Design review of a minibinder against a SagB-type dehydrogenase domain

The target is a SagB-type dehydrogenase domain-containing protein from Acetobacteraceae. Its site is a helical face with nonpolar and acidic side chains, bordered by strands and loops.

Target sequence: MADLSTDSLGRLLGALASRPGVLPKYRYASAGTLYPVQAYLSLPAPGVPGLPPGCHYHDPEAHALAPVSDHPAGDVPLLLLIAQMAAIEPVYGALSEDFCMLEAGYMTAALEDAAAEAGLALEDAGDPAGWDRPGLTTALALDATHAPLLALRISAR

Starting binder, 73 residues: MSEYKKLVIEYGKLDGRERQEAYFYFDDDDDDDEVERAEDLIERGIKRVESRFPDRLADLSIVFEEVERRRRR

Modelled complex:
């Protein structure tokens, strides 16, 4: 089980990176152009070459991983899609979670295409809204404004 | 100035129908493949949410009503 690397993970997460322009351009659509859904990478020990175990936030504008904790969210490599509800609730109120879930779907479709090109596979890894919330909160440094949406297992093809 | 394409998605909930307007922004230098890819991602993404979370968006009725291209002149 070989070929997770900073290069292949970077190509995967490139699907979520914004492009430069007059305004930042994303490869997927979002309600109100708010882009409230964030991506976190969780790597179990020993990590991959150049990227330590634990949880990392993907900054789409910088296309960079920023460490969040040294505590993995699971025992396999995971990509977690988490809504920052504070970014969308002032605009869309009670519809906000629906729109974030739909957006997580758009993001997953984009990620699947990038995974295929990078030699990676993505598989549904369950419903993180139902996971041990204190554990997930510790691993990802979440607060009450975050809503977990989807978890995807990353593996080499 | 950037142009944008607005995609409209409607879906059903127990208390009536709801509507999402999803946006792409592009300029005249972006190619048509990006537009087609955005439409494909929405269709595939909606199907994934329907399949994965059938109880979250009950009676989902996805209507791809209109792909609008707008230009400032």
């Amino acid at each position: 089980m070989a070929d997770l690397s900073t290069d292949s993970l970077g190509r995967l997460l490139g699907a979520l990176a914004s492009r430069p322009g007059v305004l930042p351009k994303y490869r997927y659509a979002s309600a109100g152009t708010l882009y409230p859904v964030q991506a976190y990478l969780s790597l179990p020990a020993p990590g991959v070459p150049g990227l330590p175990p634990g949880c990392h936030y993907h900054d789409p504008e910088a296309h960079a991983l920023a460490p969040v904790s040294d505590h993995p969210a699971g025992d396999v490599p995971l990509l977690l899609l988490i809504a920052q509800m504070a970014a969308i609730e002032p605009v869309y109120g009670a519809l906000s979670e629906d729109f974030c879930m739909l957006e997580a779907g758009y993001m997953t479709a984009a990620l699947e295409d990038a995974a295929a090109e990078a030699g990676l596979a993505l598989e549904d890894a369950g419903d993180p809204a139902g996971w041990d919330r204190p554990g997930l909160t510790t691993a990802l440094a979440l607060d009450a404004t975050h809503a977990p949406l989807l978890a995807l297992r990353i593996s080499a093809r | 100035m950037s142009e944008y394409k607005k995609l409209v998605i409607e879906y059903g909930k127990l208390d009536g129908r709801e509507r999402q307007e999803a946006y792409f922004y592009f300029d005249d230098d972006d190619d048509d493949d990006e537009v087609e890819r955005a439409e494909d991602l929405i269709e595939r993404g909606i199907k994934r949410v329907e399949s994965r979370f059938p109880d979250r968006l009950a009676d989902l009725s996805i209507v791809f009503e209109e792909v609008e291209r707008r230009r400032r002149r």

Every structure and outcome here is computed, and nothing has been measured. Each round mutates the reference, meaning the best binder so far, and is compared with it.

1. Under D30F, the predicted interface becomes neither stronger nor weaker. The binder's loop residue Asp30 forms a salt bridge with the target's Lys25, whereas phenylalanine finds no steady partner. Binder Asp27 also loses its bridge to Lys25, while Phe26 gains contact with target Pro24. These charge pairs appear dispensable.

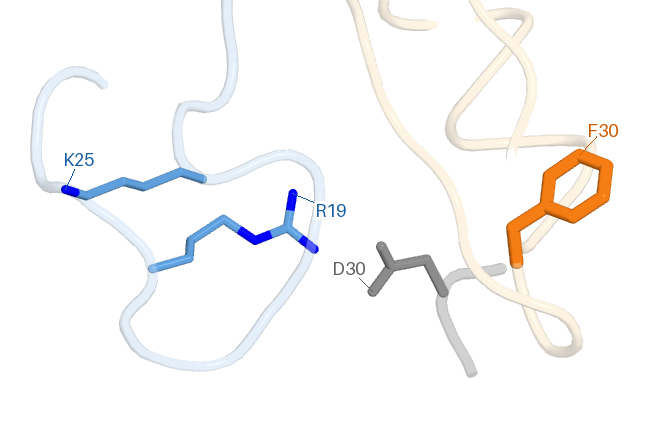
D30F near the target's Arg19 and Lys25, with the old side chain gray, the new one orange and target residues blue. These views use one predicted model apiece and draw its polar contacts as dashes; the text follows the consensus of the predictions, so the two can differ.

2. D30M, compared with the reference, is predicted to preserve affinity. The binder again loses its Asp30 and Asp27 bridges to the target's Lys25. The flexible methionine rests against target Pro24, with no net benefit.

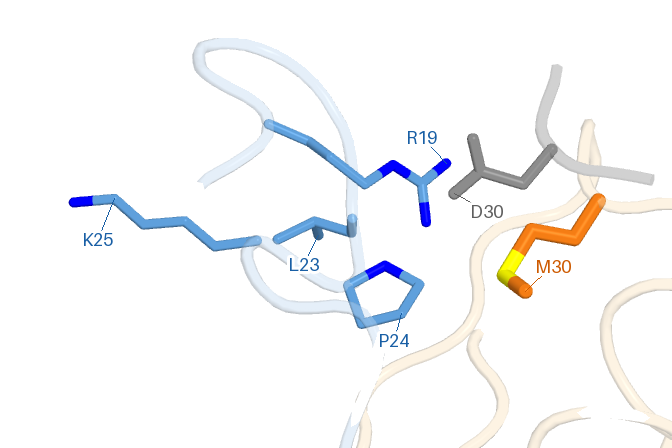
D30M with the target's Arg19, Leu23, Pro24 and Lys25.

3. When E21R/E34S/R56N is introduced, the modelled complex is about as tight as before. Binder position 21, on the second strand, only grazes the target with either side chain. Ser34 in the first helix gives up a salt bridge to target Arg19, and Asn56 in the second helix gives up one to target Glu97. Such pairs may contribute little because water competes for them.

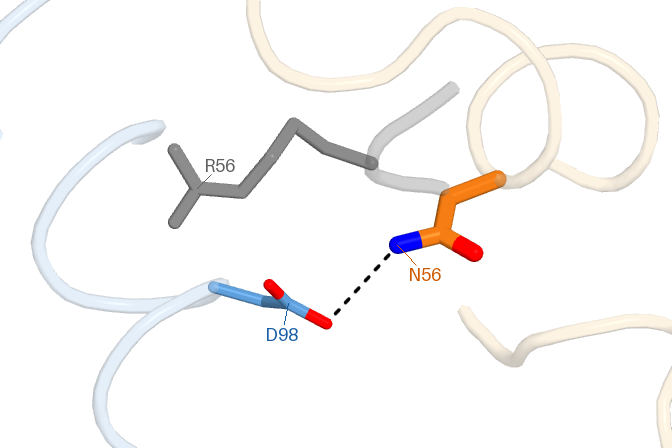
R56N near the target's Asp98, with the old binder laid onto the new pose.

4. Under F26W, predicted binding stays about level. Neither aromatic ring at this position on the binder's second strand makes steady contact with the target, so the extra bulk appears to go unused.

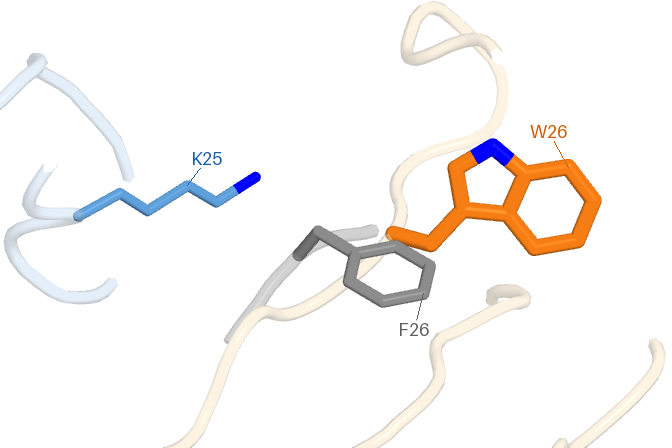
F26W beside the target's Lys25.

5. R48I is predicted to enhance affinity, and it becomes the reference. Arg48, in the binder's first helix, lies against the target's Thr108 and pairs with Glu112. Isoleucine gives up that charge pair but covers both Thr108 and Ala109. Binder Arg52 also loses its bridge to target Asp124. A compact hydrophobic group probably suits these small helical residues better than a long, charged one.

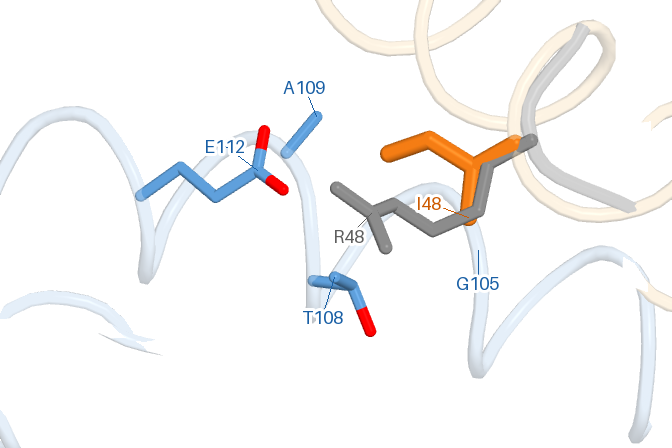
R48I with the target's Gly105, Thr108, Ala109 and Glu112.

6. When F24L/L41Y/R56F is introduced, the predicted complex is about as tight as the reference. On the binder's second strand, Leu24 only brushes the target loop where phenylalanine rested on Ala29. In the first helix, Tyr41 keeps leucine's contacts with target Ala109 and Ala110 and adds Arg27. Phe56 exchanges the bridge to target Glu97 for packing against Asp98, while keeping Met101. Gains and losses may cancel.

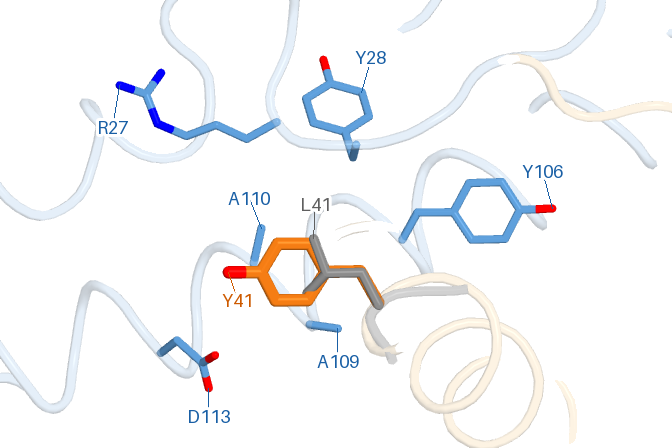
L41Y among the target's Arg27, Tyr28, Tyr106, Ala109, Ala110 and Asp113.

7. Under D30E, the modelled interface is neither stronger nor weaker. The longer binder side chain keeps the negative charge but not the bridge to the target's Lys25, further suggesting that this pair matters little.

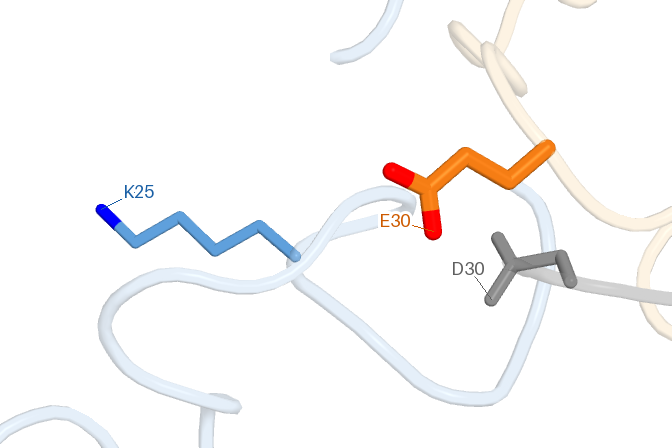
D30E beside the target's Lys25.

8. E21Q is expected to preserve affinity. In the reference, binder Glu21 makes a backbone-to-backbone hydrogen bond with the target's Gly32. Gln21 lacks it and only skims target Tyr92. Neither that bond nor the charge seems essential.

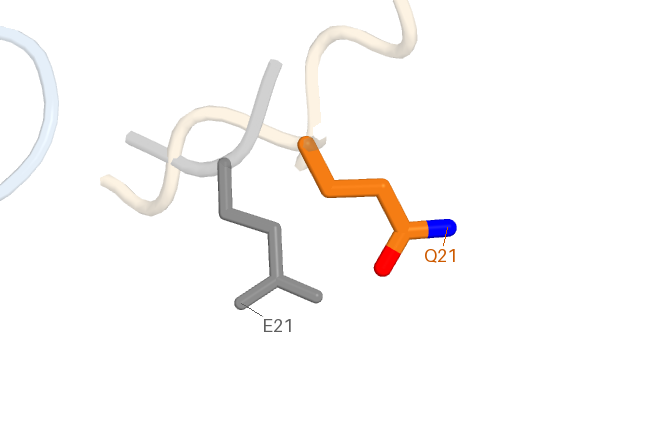
E21Q, with the old binder laid onto the new pose and no target residue close enough to draw.

9. When Q20L/R37E/R56K is introduced, the predicted complex is weaker. Leu20, on the binder's second strand, still contacts the target's Ala31 and Phe99 but cannot make glutamine's hydrogen bond to Tyr106. Glu37, in the first helix, loses the bridge to target Asp113 and brings a like charge to that region. Lys56 keeps target Met101 but releases Glu97. Several polar interactions disappear together, so no single mutation can be blamed.

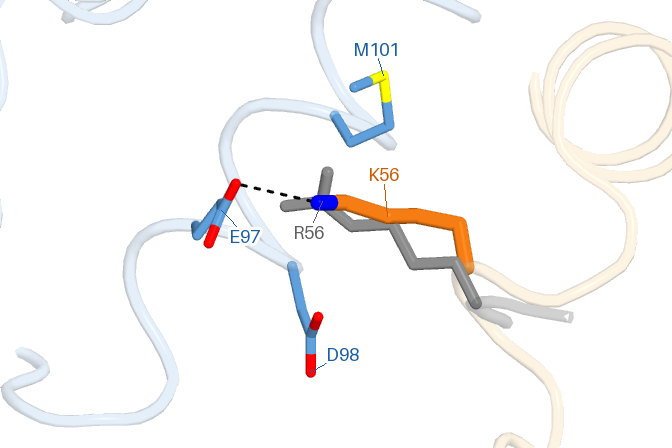
R56K with the target's Glu97, Asp98 and Met101.

10. Under L57F, the predicted interface becomes stronger, and this design is the new reference. Leu57, in the binder's second helix, lies against the target's Asp98 and Leu102. Phenylalanine keeps both and reaches Met101, while binder Tyr11 gains packing and a hydrogen bond with Asp98. The broad ring plausibly covers this largely nonpolar patch more fully.

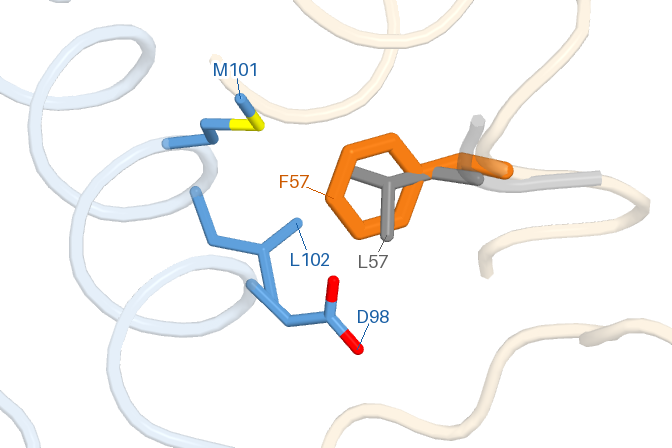
L57F against the target's Asp98, Met101 and Leu102.

11. I9Q/F26V/V67I is predicted to reduce affinity. Binder Ile9 and Phe26 only graze the target's Tyr106 and Lys25, respectively, and none of the new strand residues holds a steady contact. The pose shifts, and binder Tyr11 loses its hold on target Asp98. The direct contacts explain little, so an effect on how the binder's strands sit is possible.

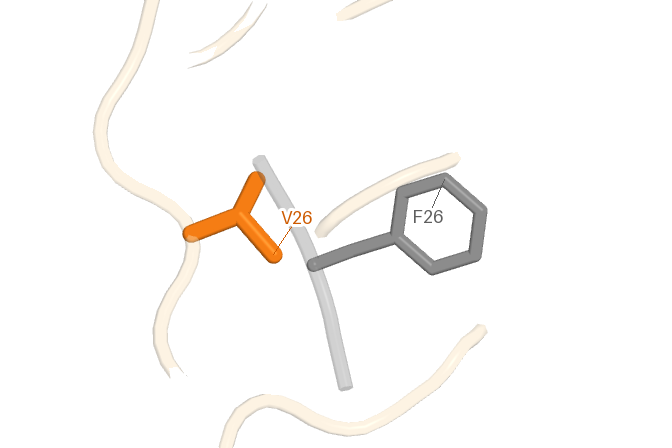
F26V, with the old binder laid onto the new pose and no target residue close enough to draw.

12. When G45E is introduced, the modelled complex is much weaker. Gly45, in the binder's first helix, sits just off the target's Gly105, Tyr106 and Ala109. Glutamate presses against Tyr106 and Ala109, and binder Tyr11 loses target Phe99 and Leu102. Glycine probably lets the helices approach closely, whereas glutamate adds bulk and an unpaired charge between them.

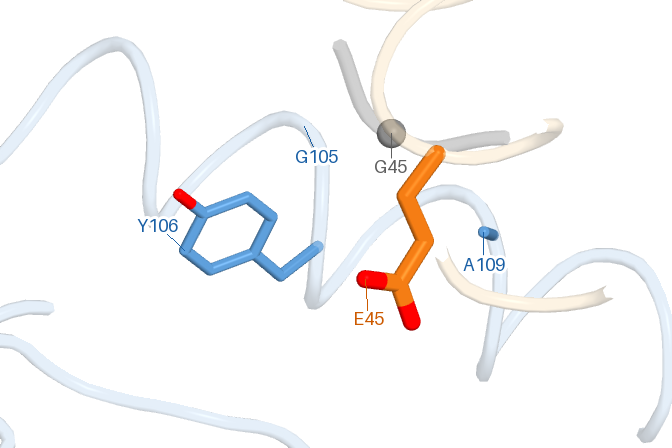
G45E facing the target's Gly105, Tyr106 and Ala109.

13. Under D30A/V49I/R56K, the predicted interface is about as strong as before, although the pose shifts. In the binder's first helix, Ile49 extends valine's contact with target Leu102 to Met101 and Gly105. Ala30 drops the bridges to target Arg19 and Lys25, and Lys56 drops those to Glu97 and Asp98. A larger hydrophobic residue seems tolerated at 49, but its own contribution is not isolated.

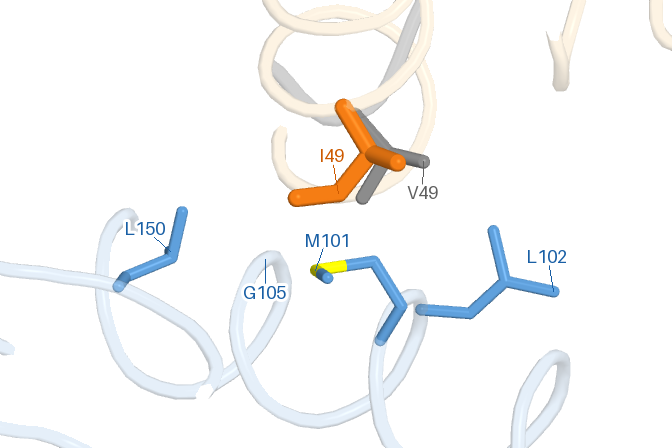
V49I with the target's Met101, Leu102, Gly105 and Leu150.

14. D30Y is predicted to preserve affinity. The binder's tyrosine lies against the target's Lys25, replacing bridges to Arg19 and Lys25, and the pose shifts. Acidic, aliphatic and aromatic residues have now given similar results at this loop position.

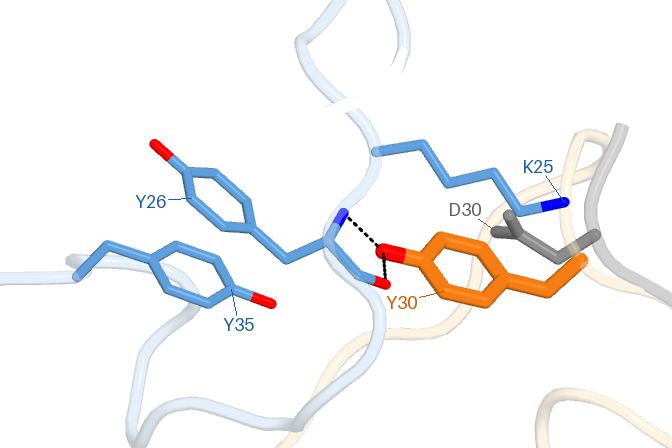
D30Y near the target's Lys25, Tyr26 and Tyr35, with the old binder laid onto the new pose.

15. When I48L is introduced, the predicted complex is weaker. Leucine keeps the target's Thr108 but loses Ala109, and binder Arg44 loses its hydrogen bond to the Ala109 backbone. The isomers are similarly hydrophobic, so shape is the likely difference. Isoleucine branches nearer the backbone and reaches Ala109, as neither leucine nor arginine does.

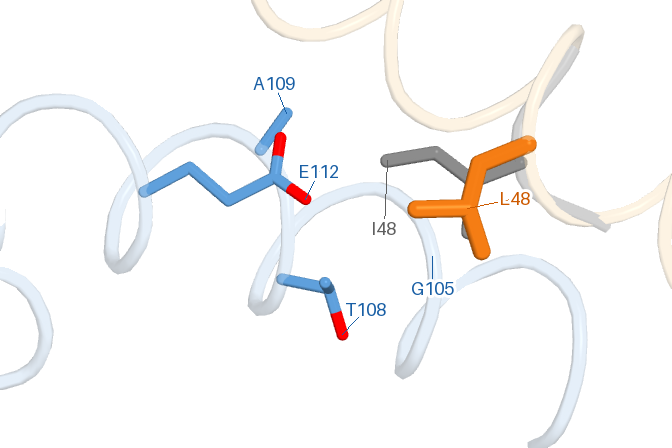
I48L with the target's Gly105, Thr108, Ala109 and Glu112.

16. Under L7I/Y11L/R56K, the modelled interface becomes stronger, making this the reference. On the binder's first strand, position 7 has no steady contact before or after. Leu11 keeps tyrosine's packing on the target's Asp98, Phe99 and Leu102 without its hydrogen bond. Lys56 leaves target Glu97, Asp98 and Met101 to pair with Asp127. The pose shifts, bringing binder Gln20 against target Tyr92 and Leu95. The smaller leucine may let the strands settle better, but the credit belongs to the combination.

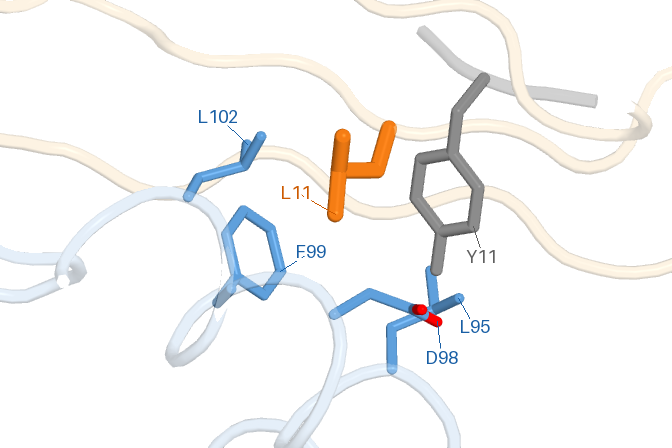
Y11L with the target's Leu95, Asp98, Phe99 and Leu102, with the old binder laid onto the new pose.

17. Y4I/I9Q/V49A is predicted to reduce affinity sharply. Binder Ile4 gains a contact with the target's Val91 that tyrosine lacked, but Gln9 loses Phe99, and Ala49 keeps Leu102 while losing Met101. The pose shifts, and binder Leu11 leaves target Asp98 and Leu102. Thinner hydrophobic packing is a plausible cause, although the mutations cannot be separated.

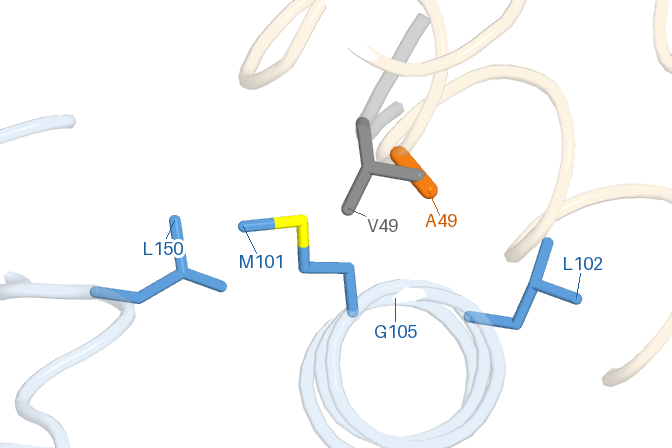
V49A with the target's Met101, Leu102, Gly105 and Leu150.

18. When Q20L is introduced alone, the predicted complex is weaker. Binder Gln20 lies against the target's Tyr92, Leu95 and Phe99. Leucine leaves Tyr92 and adds Asp98 and Leu102, while binder Leu11 loses Asp98, Phe99 and Leu102. The new leucine seems to take over surface that was already covered. Here, as in round 9, a more hydrophobic residue at 20 comes with a poorer result.

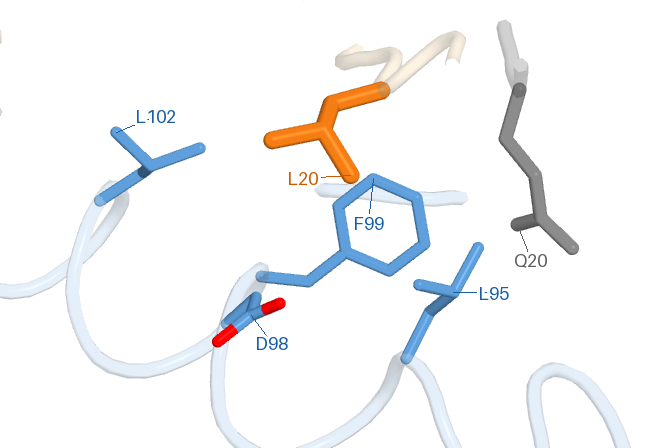
Q20L with the target's Leu95, Asp98, Phe99 and Leu102, with the old binder laid onto the new pose.

The best design overall comes from round 16 and carries L7I/Y11L/R48I/R56K/L57F. It is predicted to bind far better than the starting binder, and its interface is modelled with confidence.

Final sequence: MSEYKKIVIELGKLDGRERQEAYFYFDDDDDDDEVERAEDLIERGIKIVESRFPDKFADLSIVFEEVERRRRR

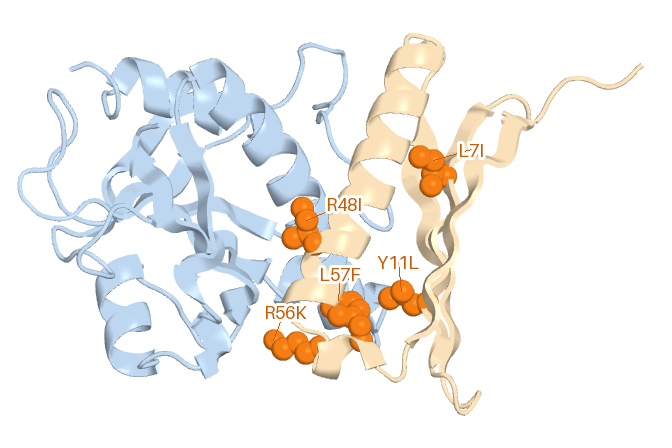
The whole final complex, with the target pale blue, the binder pale orange and side chains that differ from the start as orange spheres.

The predictions favor well-fitted hydrophobic coverage of the target helix running from Asp98 to Ala110. The clearest preferences are for isoleucine at binder position 48, over the target's Thr108 and Ala109, and phenylalanine at 57, over Met101 and Leu102. Binder Ile9, Leu11 and Val49 complete the packing around target Phe99, Met101 and Leu102, although their support comes only from combined mutations. Binder Leu41 and Ile42 cover the region around target Tyr106, Ala109 and Ala110. Glycine is favored over glutamate at binder position 45, where the helices meet, and glutamine over leucine at 20, beside target Tyr92, Leu95 and Phe99.

Peripheral charge pairs appear to matter less. Binder position 30 accepts every residue tried without improving, and Lys56 occurs in better, worse and unchanged designs. The models argue against a bulky charged residue at 45 and leucine at 20 or 48, and more tentatively against glutamine at 9, glutamate at 37 and alanine at 49.